A leucine on a loop, just past a glutamine and an alanine, is the landmark of this site on a peroxiredoxin family protein from the Terrabacteria group. The binder is a helical miniprotein of 63 residues. Nothing here is measured in a laboratory: both the structures and the effect of each mutation are computer predictions.

Target: MNQAQQKTTIVLFSGEMDKAIAAFIIANGAAAYEHEVTIFFTFWGLNALRRDEAVQVKKGWLERAFGFLMPRGAKKLGLSKMNFLGMGPKMIKHVMKKHQALSLPQLIELAQEQGVKLVACTMTMDLLGLQQEELIADVELGGVAAYLGDAADARVNLFI

Starting binder: QEKAERKARRRTLVRKATRLILKREASPDPEDRKKATDQQQKLVRIIRSSPDDLSALERFIRQ

The binder's first helix lies against the target's Ala31 to Glu34 and Glu113 to Gly115. Its second helix runs past the target's Gln100 and Leu102 toward Gln106 and Glu109. Each step mutates the parent, meaning the best binder so far.

## Step 1: T37K and V44I

With T37K and V44I, the design is a better predicted binder and becomes the parent. Both second-helix positions keep their target partners, Gln100 for Lys37, and Leu102 and Gln106 for Ile44. The binder's Asp38 gains a hydrogen bond to Gln100, while its Gln41 loses one to the Ala101 backbone. Isoleucine's extra carbon may fit the leucine more snugly, but neither mutation is tested alone.

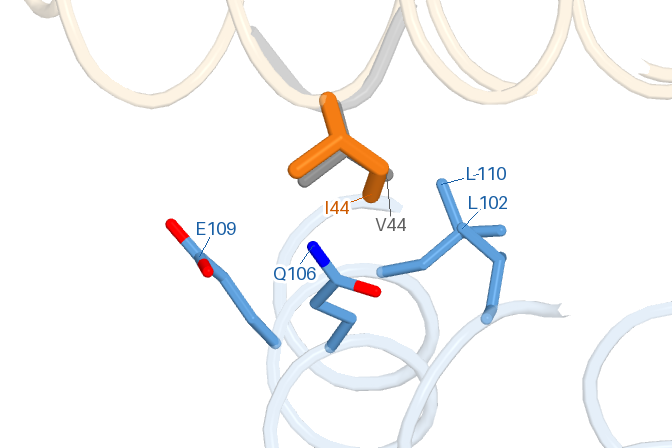
V44I beside the target's Leu102, Gln106, Glu109 and Leu110, with the old side chain gray, the new one orange and target residues blue. The close-ups each come from a single predicted structure, whose polar contacts are dashed; the text follows the consensus of the predictions, so the two can differ.

## Step 2: P28G

P28G leaves predicted binding about the same, so the parent stays. Neither proline nor the more flexible glycine makes lasting contact with the target from this binder loop.

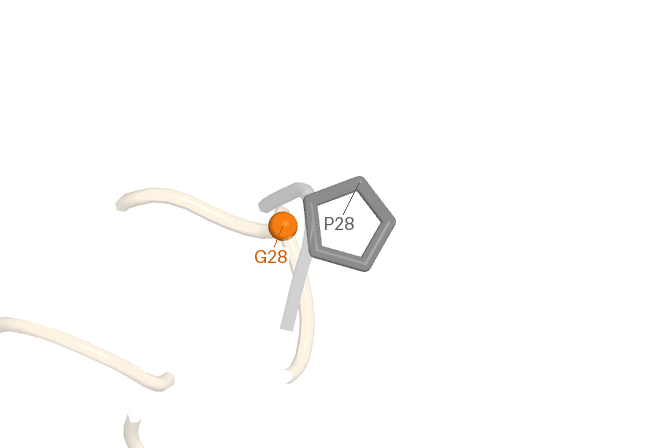
P28G, with no target residue near enough to draw.

## Step 3: I47S

I47S gives a poorer predicted binder and is dropped. On the second helix, Ile47 rests against the target's Glu109 and Glu113, whereas serine reaches only Glu113. Glutamate has a hydrocarbon stem beneath its charge, and isoleucine probably covers such stems better than a small polar residue can.

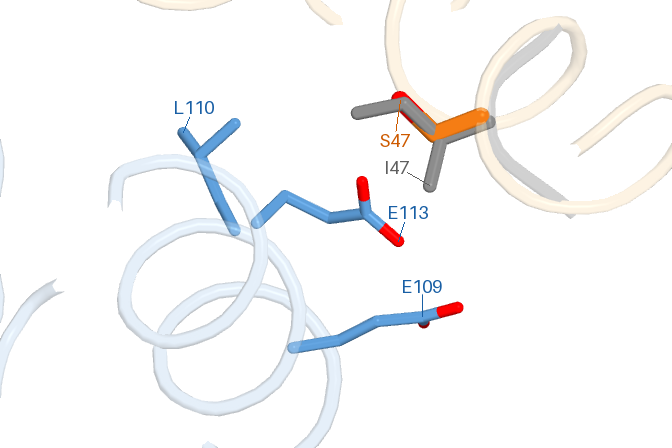
I47S with the target's Glu109, Leu110 and Glu113.

## Step 4: D38Q and R48K

D38Q and R48K together make no clear difference to the prediction, and neither is kept. At binder position 38, a hydrogen bond to the target's Gln100 fades to a glancing contact. Lys48 preserves arginine's salt bridge to the target's Glu109, as its positive charge allows.

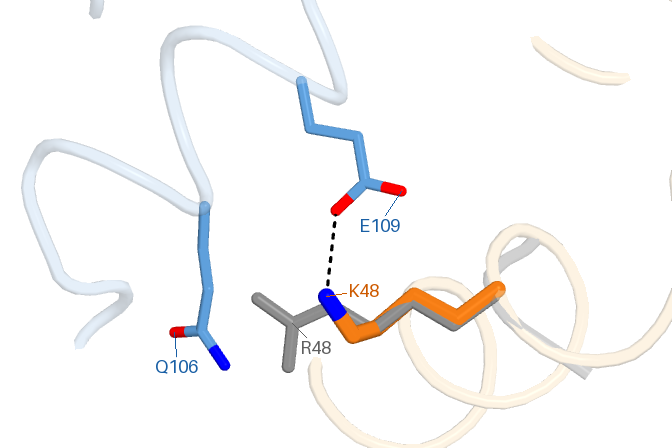
R48K with the target's Gln106 and Glu109.

## Step 5: R10T and R15N

Combining R10T and R15N produces a much poorer predicted binder, which is discarded. These first-helix arginines form salt bridges to the target, Arg10 with Glu113 and Arg15 with Glu34. Thr10 only grazes Glu113, and Asn15 hydrogen-bonds to Gln114 but loses Glu34. Short, neutral side chains cannot supply the reach and charge that these glutamates appear to favor, though each mutation's share is unknown.

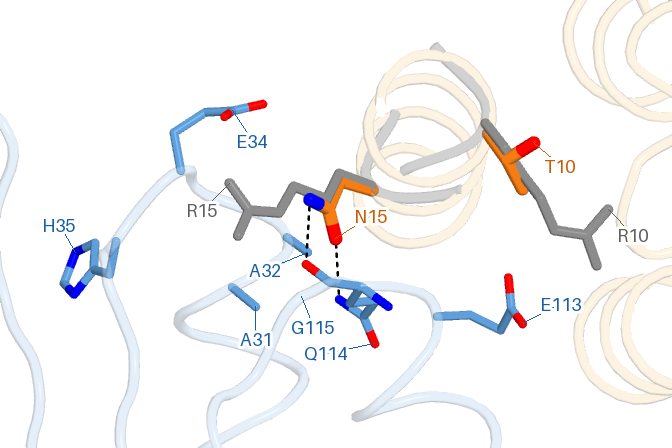
R15N and R10T with the target's Ala31, Ala32, Glu34, His35, Glu113, Gln114 and Gly115.

## Step 6: R11K and I47E

The R11K and I47E variant is a much poorer predicted binder, and the parent stands. Lys11 retains arginine's contacts with the target's Gln114 and Gly115. Glu47 loses the target's Glu109 and puts a negative charge against Glu113. Repulsion is a plausible cause, although the lysine cannot be ruled out.

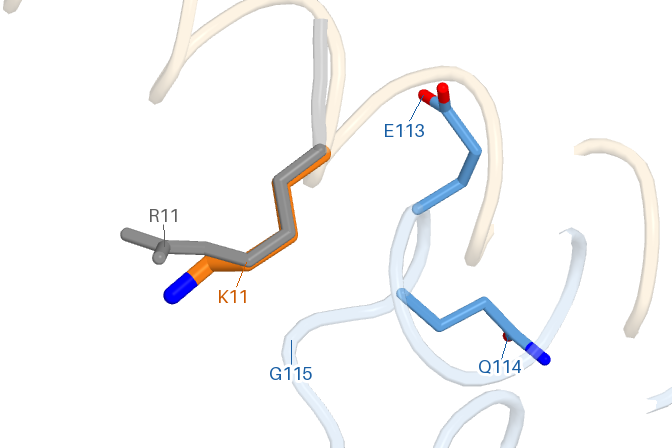
R11K with the target's Glu113, Gln114 and Gly115.

## Step 7: D29S

After D29S, the predicted binder is neither better nor poorer, and the mutation is left behind. It removes a charge from the binder's loop, where neither residue holds a contact with the target.

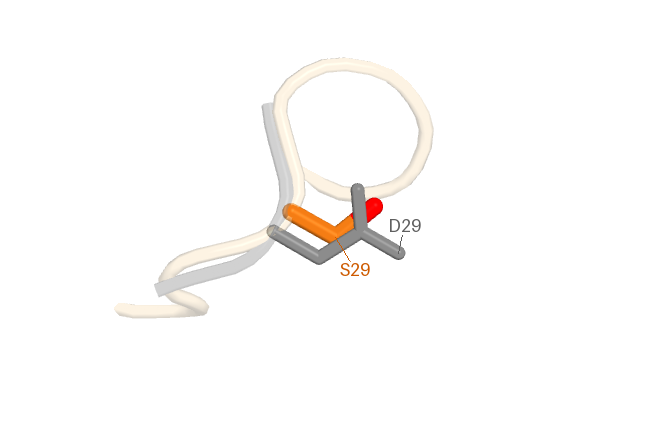
D29S, with no target residue within drawing range.

## Step 8: Q41H

Q41H yields an equally good predicted binder and is not adopted. Histidine preserves glutamine's hydrogen bond to the target's Gln100 backbone and lays its ring against Gln100 and Leu102. The binder's Lys37 also bonds to the target's His99 backbone, yet the added contacts bring no clear benefit.

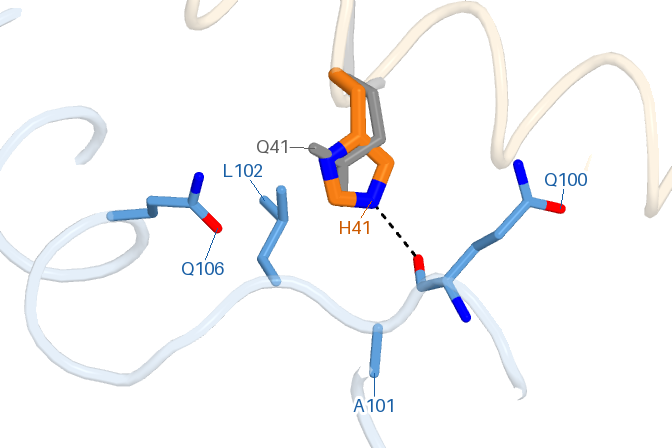
Q41H with the target's Gln100, Ala101, Leu102 and Gln106.

## Step 9: K23R

Predicted binding holds level with K23R, so lysine stays. Either positively charged side chain merely brushes the target's Tyr33 from the first helix.

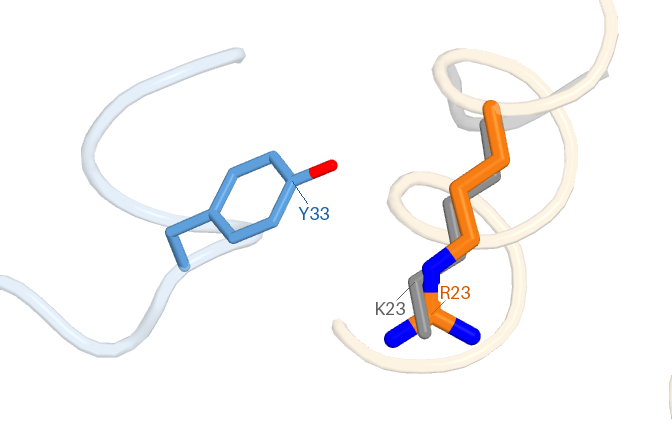
K23R with the target's Tyr33.

## Step 10: V14I and K35L

V14I with K35L is about as good a predicted binder as the parent, which is retained. The binder's Ile14 leans on the target's Glu113 as valine does, while its position 35 stays clear of the target with either residue.

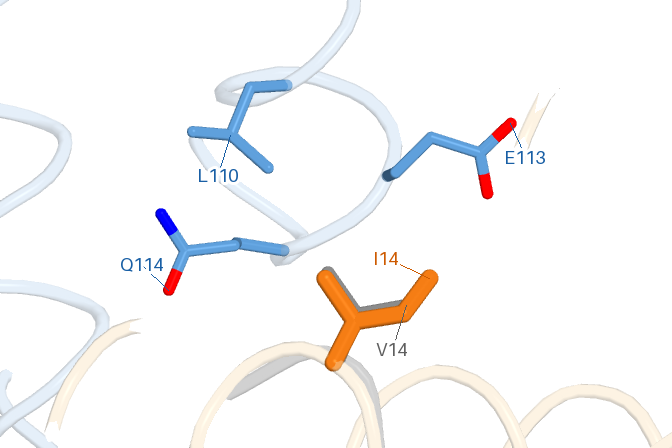
V14I with the target's Leu110, Glu113 and Gln114.

## Step 11: T18V

T18V has little predicted effect and is set aside. Valine replaces threonine's hydroxyl with a methyl, keeping contact with the target's Ala32 and Gln114 and adding Leu110. This first-helix position seems to accept either branched shape.

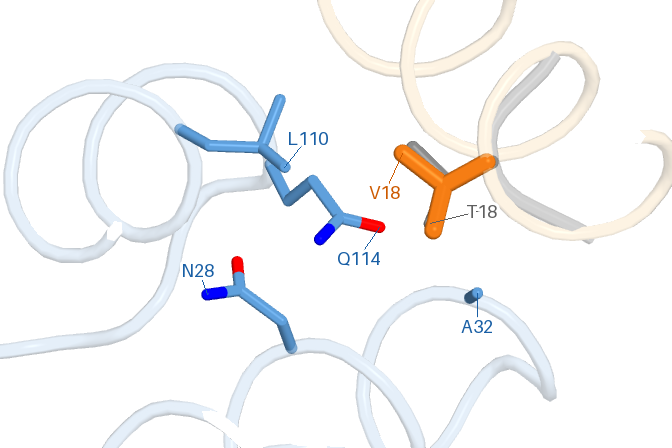
T18V with the target's Asn28, Ala32, Leu110 and Gln114.

## Step 12: V14G and Q41M

A poorer predicted binder results from V14G and Q41M, and both are dropped. Gly14 gives up valine's contact with the target's Glu113, and glycine tends to loosen helices. Met41 loses the hydrogen bond to the target's Gln100 backbone and only skims Leu102 and Gln106. Either change could be responsible.

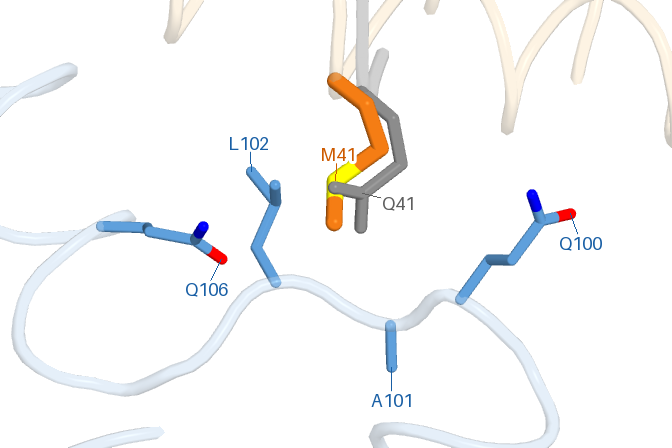
Q41M with the target's Gln100, Ala101, Leu102 and Gln106.

## Step 13: R10P and K37Y

R10P and K37Y make the design a poorer predicted binder, so the parent continues. Pro10 forfeits the salt bridge to the target's Glu113 and may distort the first helix. Tyr37 still meets the target's Gln100. The binder's Asp38 loses its hydrogen bond there, while its Gln41 gains bonds to the target's Ala101 backbone and Gln106. Losing Arg10 is a likely contributor, though it is never changed alone.

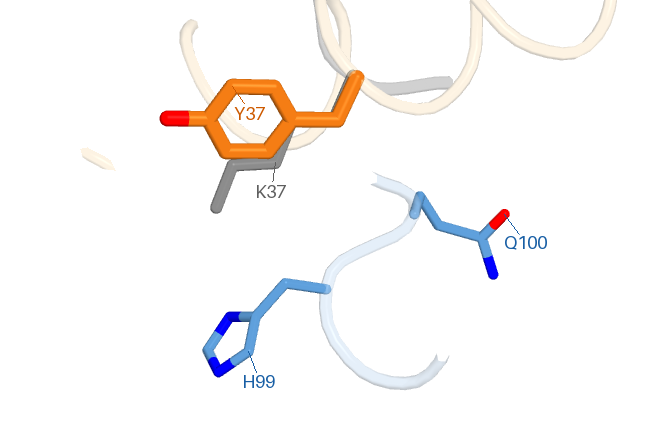
K37Y with the target's His99 and Gln100.

## Step 14: R19F and R48S

With R19F and R48S, the prediction hardly moves, and neither is carried forward. Phe19 still covers the target's Ala32 and Tyr33, but loses the bond to the Ala32 backbone and the salt bridge to Glu34. Ser48 trades a salt bridge with the target's Glu109 for a hydrogen bond. These bridges seem dispensable, unless the aromatic ring or a new contact between the binder's Leu22 and the target's Gly29 compensates.

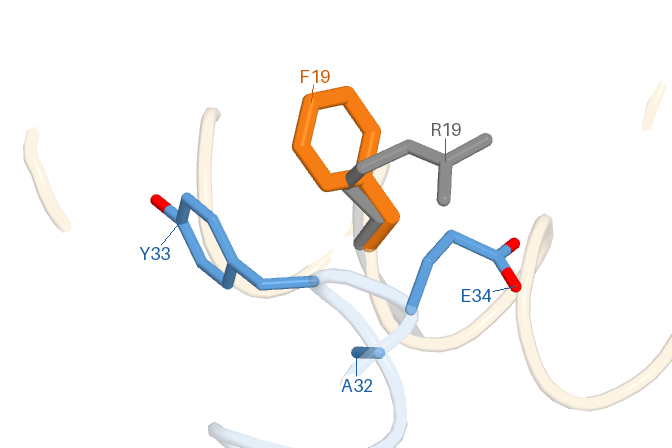
R19F with the target's Ala32, Tyr33 and Glu34.

## Step 15: Q40P

Q40P creates a better predicted binder, which becomes the parent. Like glutamine, proline sits against the target's Leu102, and its nonpolar ring may suit leucine better. The binder's Asp38 and Gln41 lose their hydrogen bonds to Gln100, while Gln41 now contacts Leu102 and bonds to the target's Ala101 backbone and Gln106. Proline may be reshaping the second helix, but those same bonds appear in the poorer design of step 13, so they alone do not explain the gain.

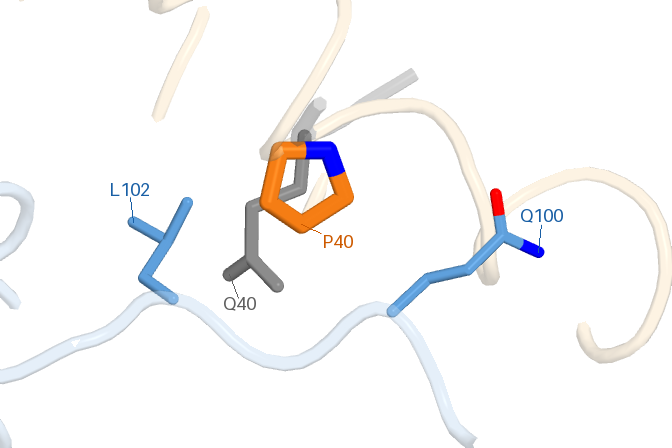
Q40P with the target's Gln100 and Leu102.

## Step 16: R48K

On its own, R48K is a comparable predicted binder, and arginine is retained. Lysine again maintains the contact and salt bridge with the target's Glu109.

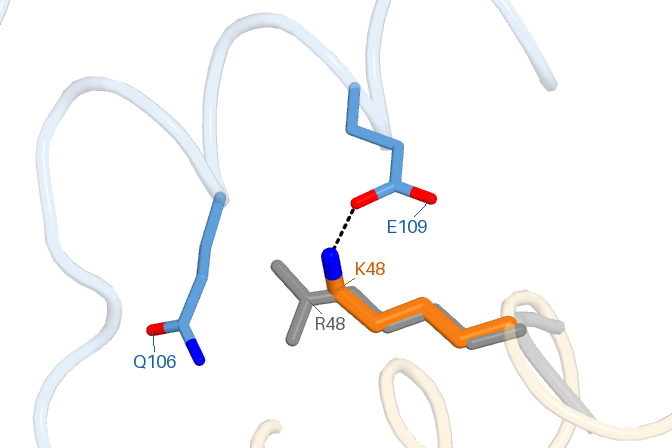
R48K with the target's Gln106 and Glu109.

## Step 17: D38E

D38E leaves predicted binding essentially unchanged and is not kept. Despite its extra length, glutamate at this second-helix position only grazes the target's Gln100, just as aspartate does.

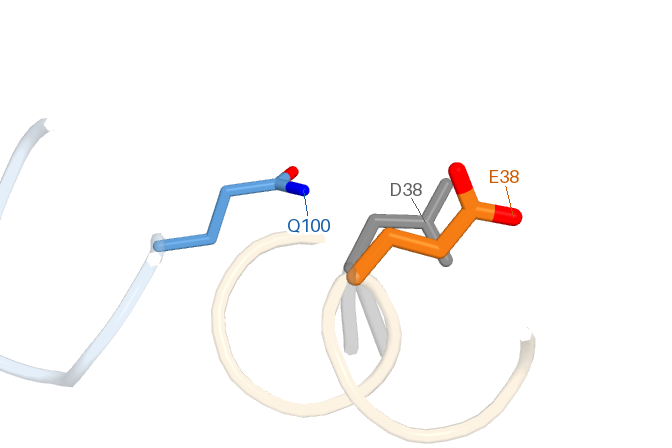
D38E with the target's Gln100.

## What the target favors

The best design, from step 15, carries T37K, Q40P and V44I. It is a much better predicted binder than the start, with a confidently modelled interface.

Final binder: QEKAERKARRRTLVRKATRLILKREASPDPEDRKKAKDQPQKLIRIIRSSPDDLSALERFIRQ

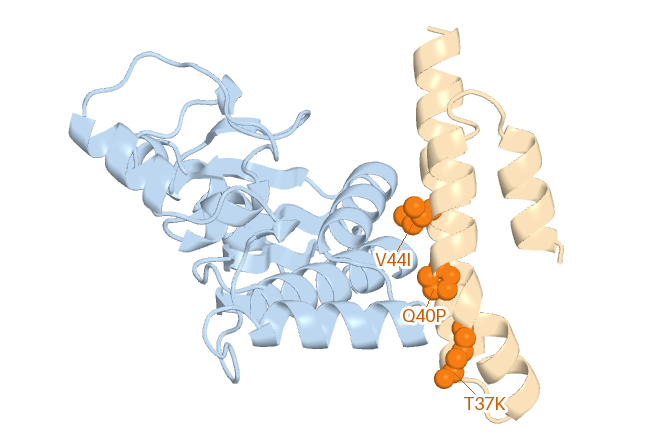
The final complex, with the target pale blue, the binder pale orange and side chains that differ from the start as orange spheres.

The predictions favor long, positive side chains on the binder's first helix: Arg10 facing the target's Glu113 and Arg15 facing Glu34, though the evidence comes from paired mutations. Small branched residues suit binder positions 14 and 18. On the second helix, they favor nonpolar Pro40 and Ile44 against the target's Leu102, a hydrogen-bonding glutamine or histidine at 41, and hydrophobic Ile47 against Glu113. Binder positions 19, 23, 38 and 48 and loop positions 28 and 29 tolerate the replacements tried.

The predictions argue against a small polar or acidic residue at 47, against giving up the arginines at 10 and 15, and against pairing glycine at 14 with methionine at 41. Proline depends on its setting: it helps at 40 but belongs to a poorer predicted binder at 10.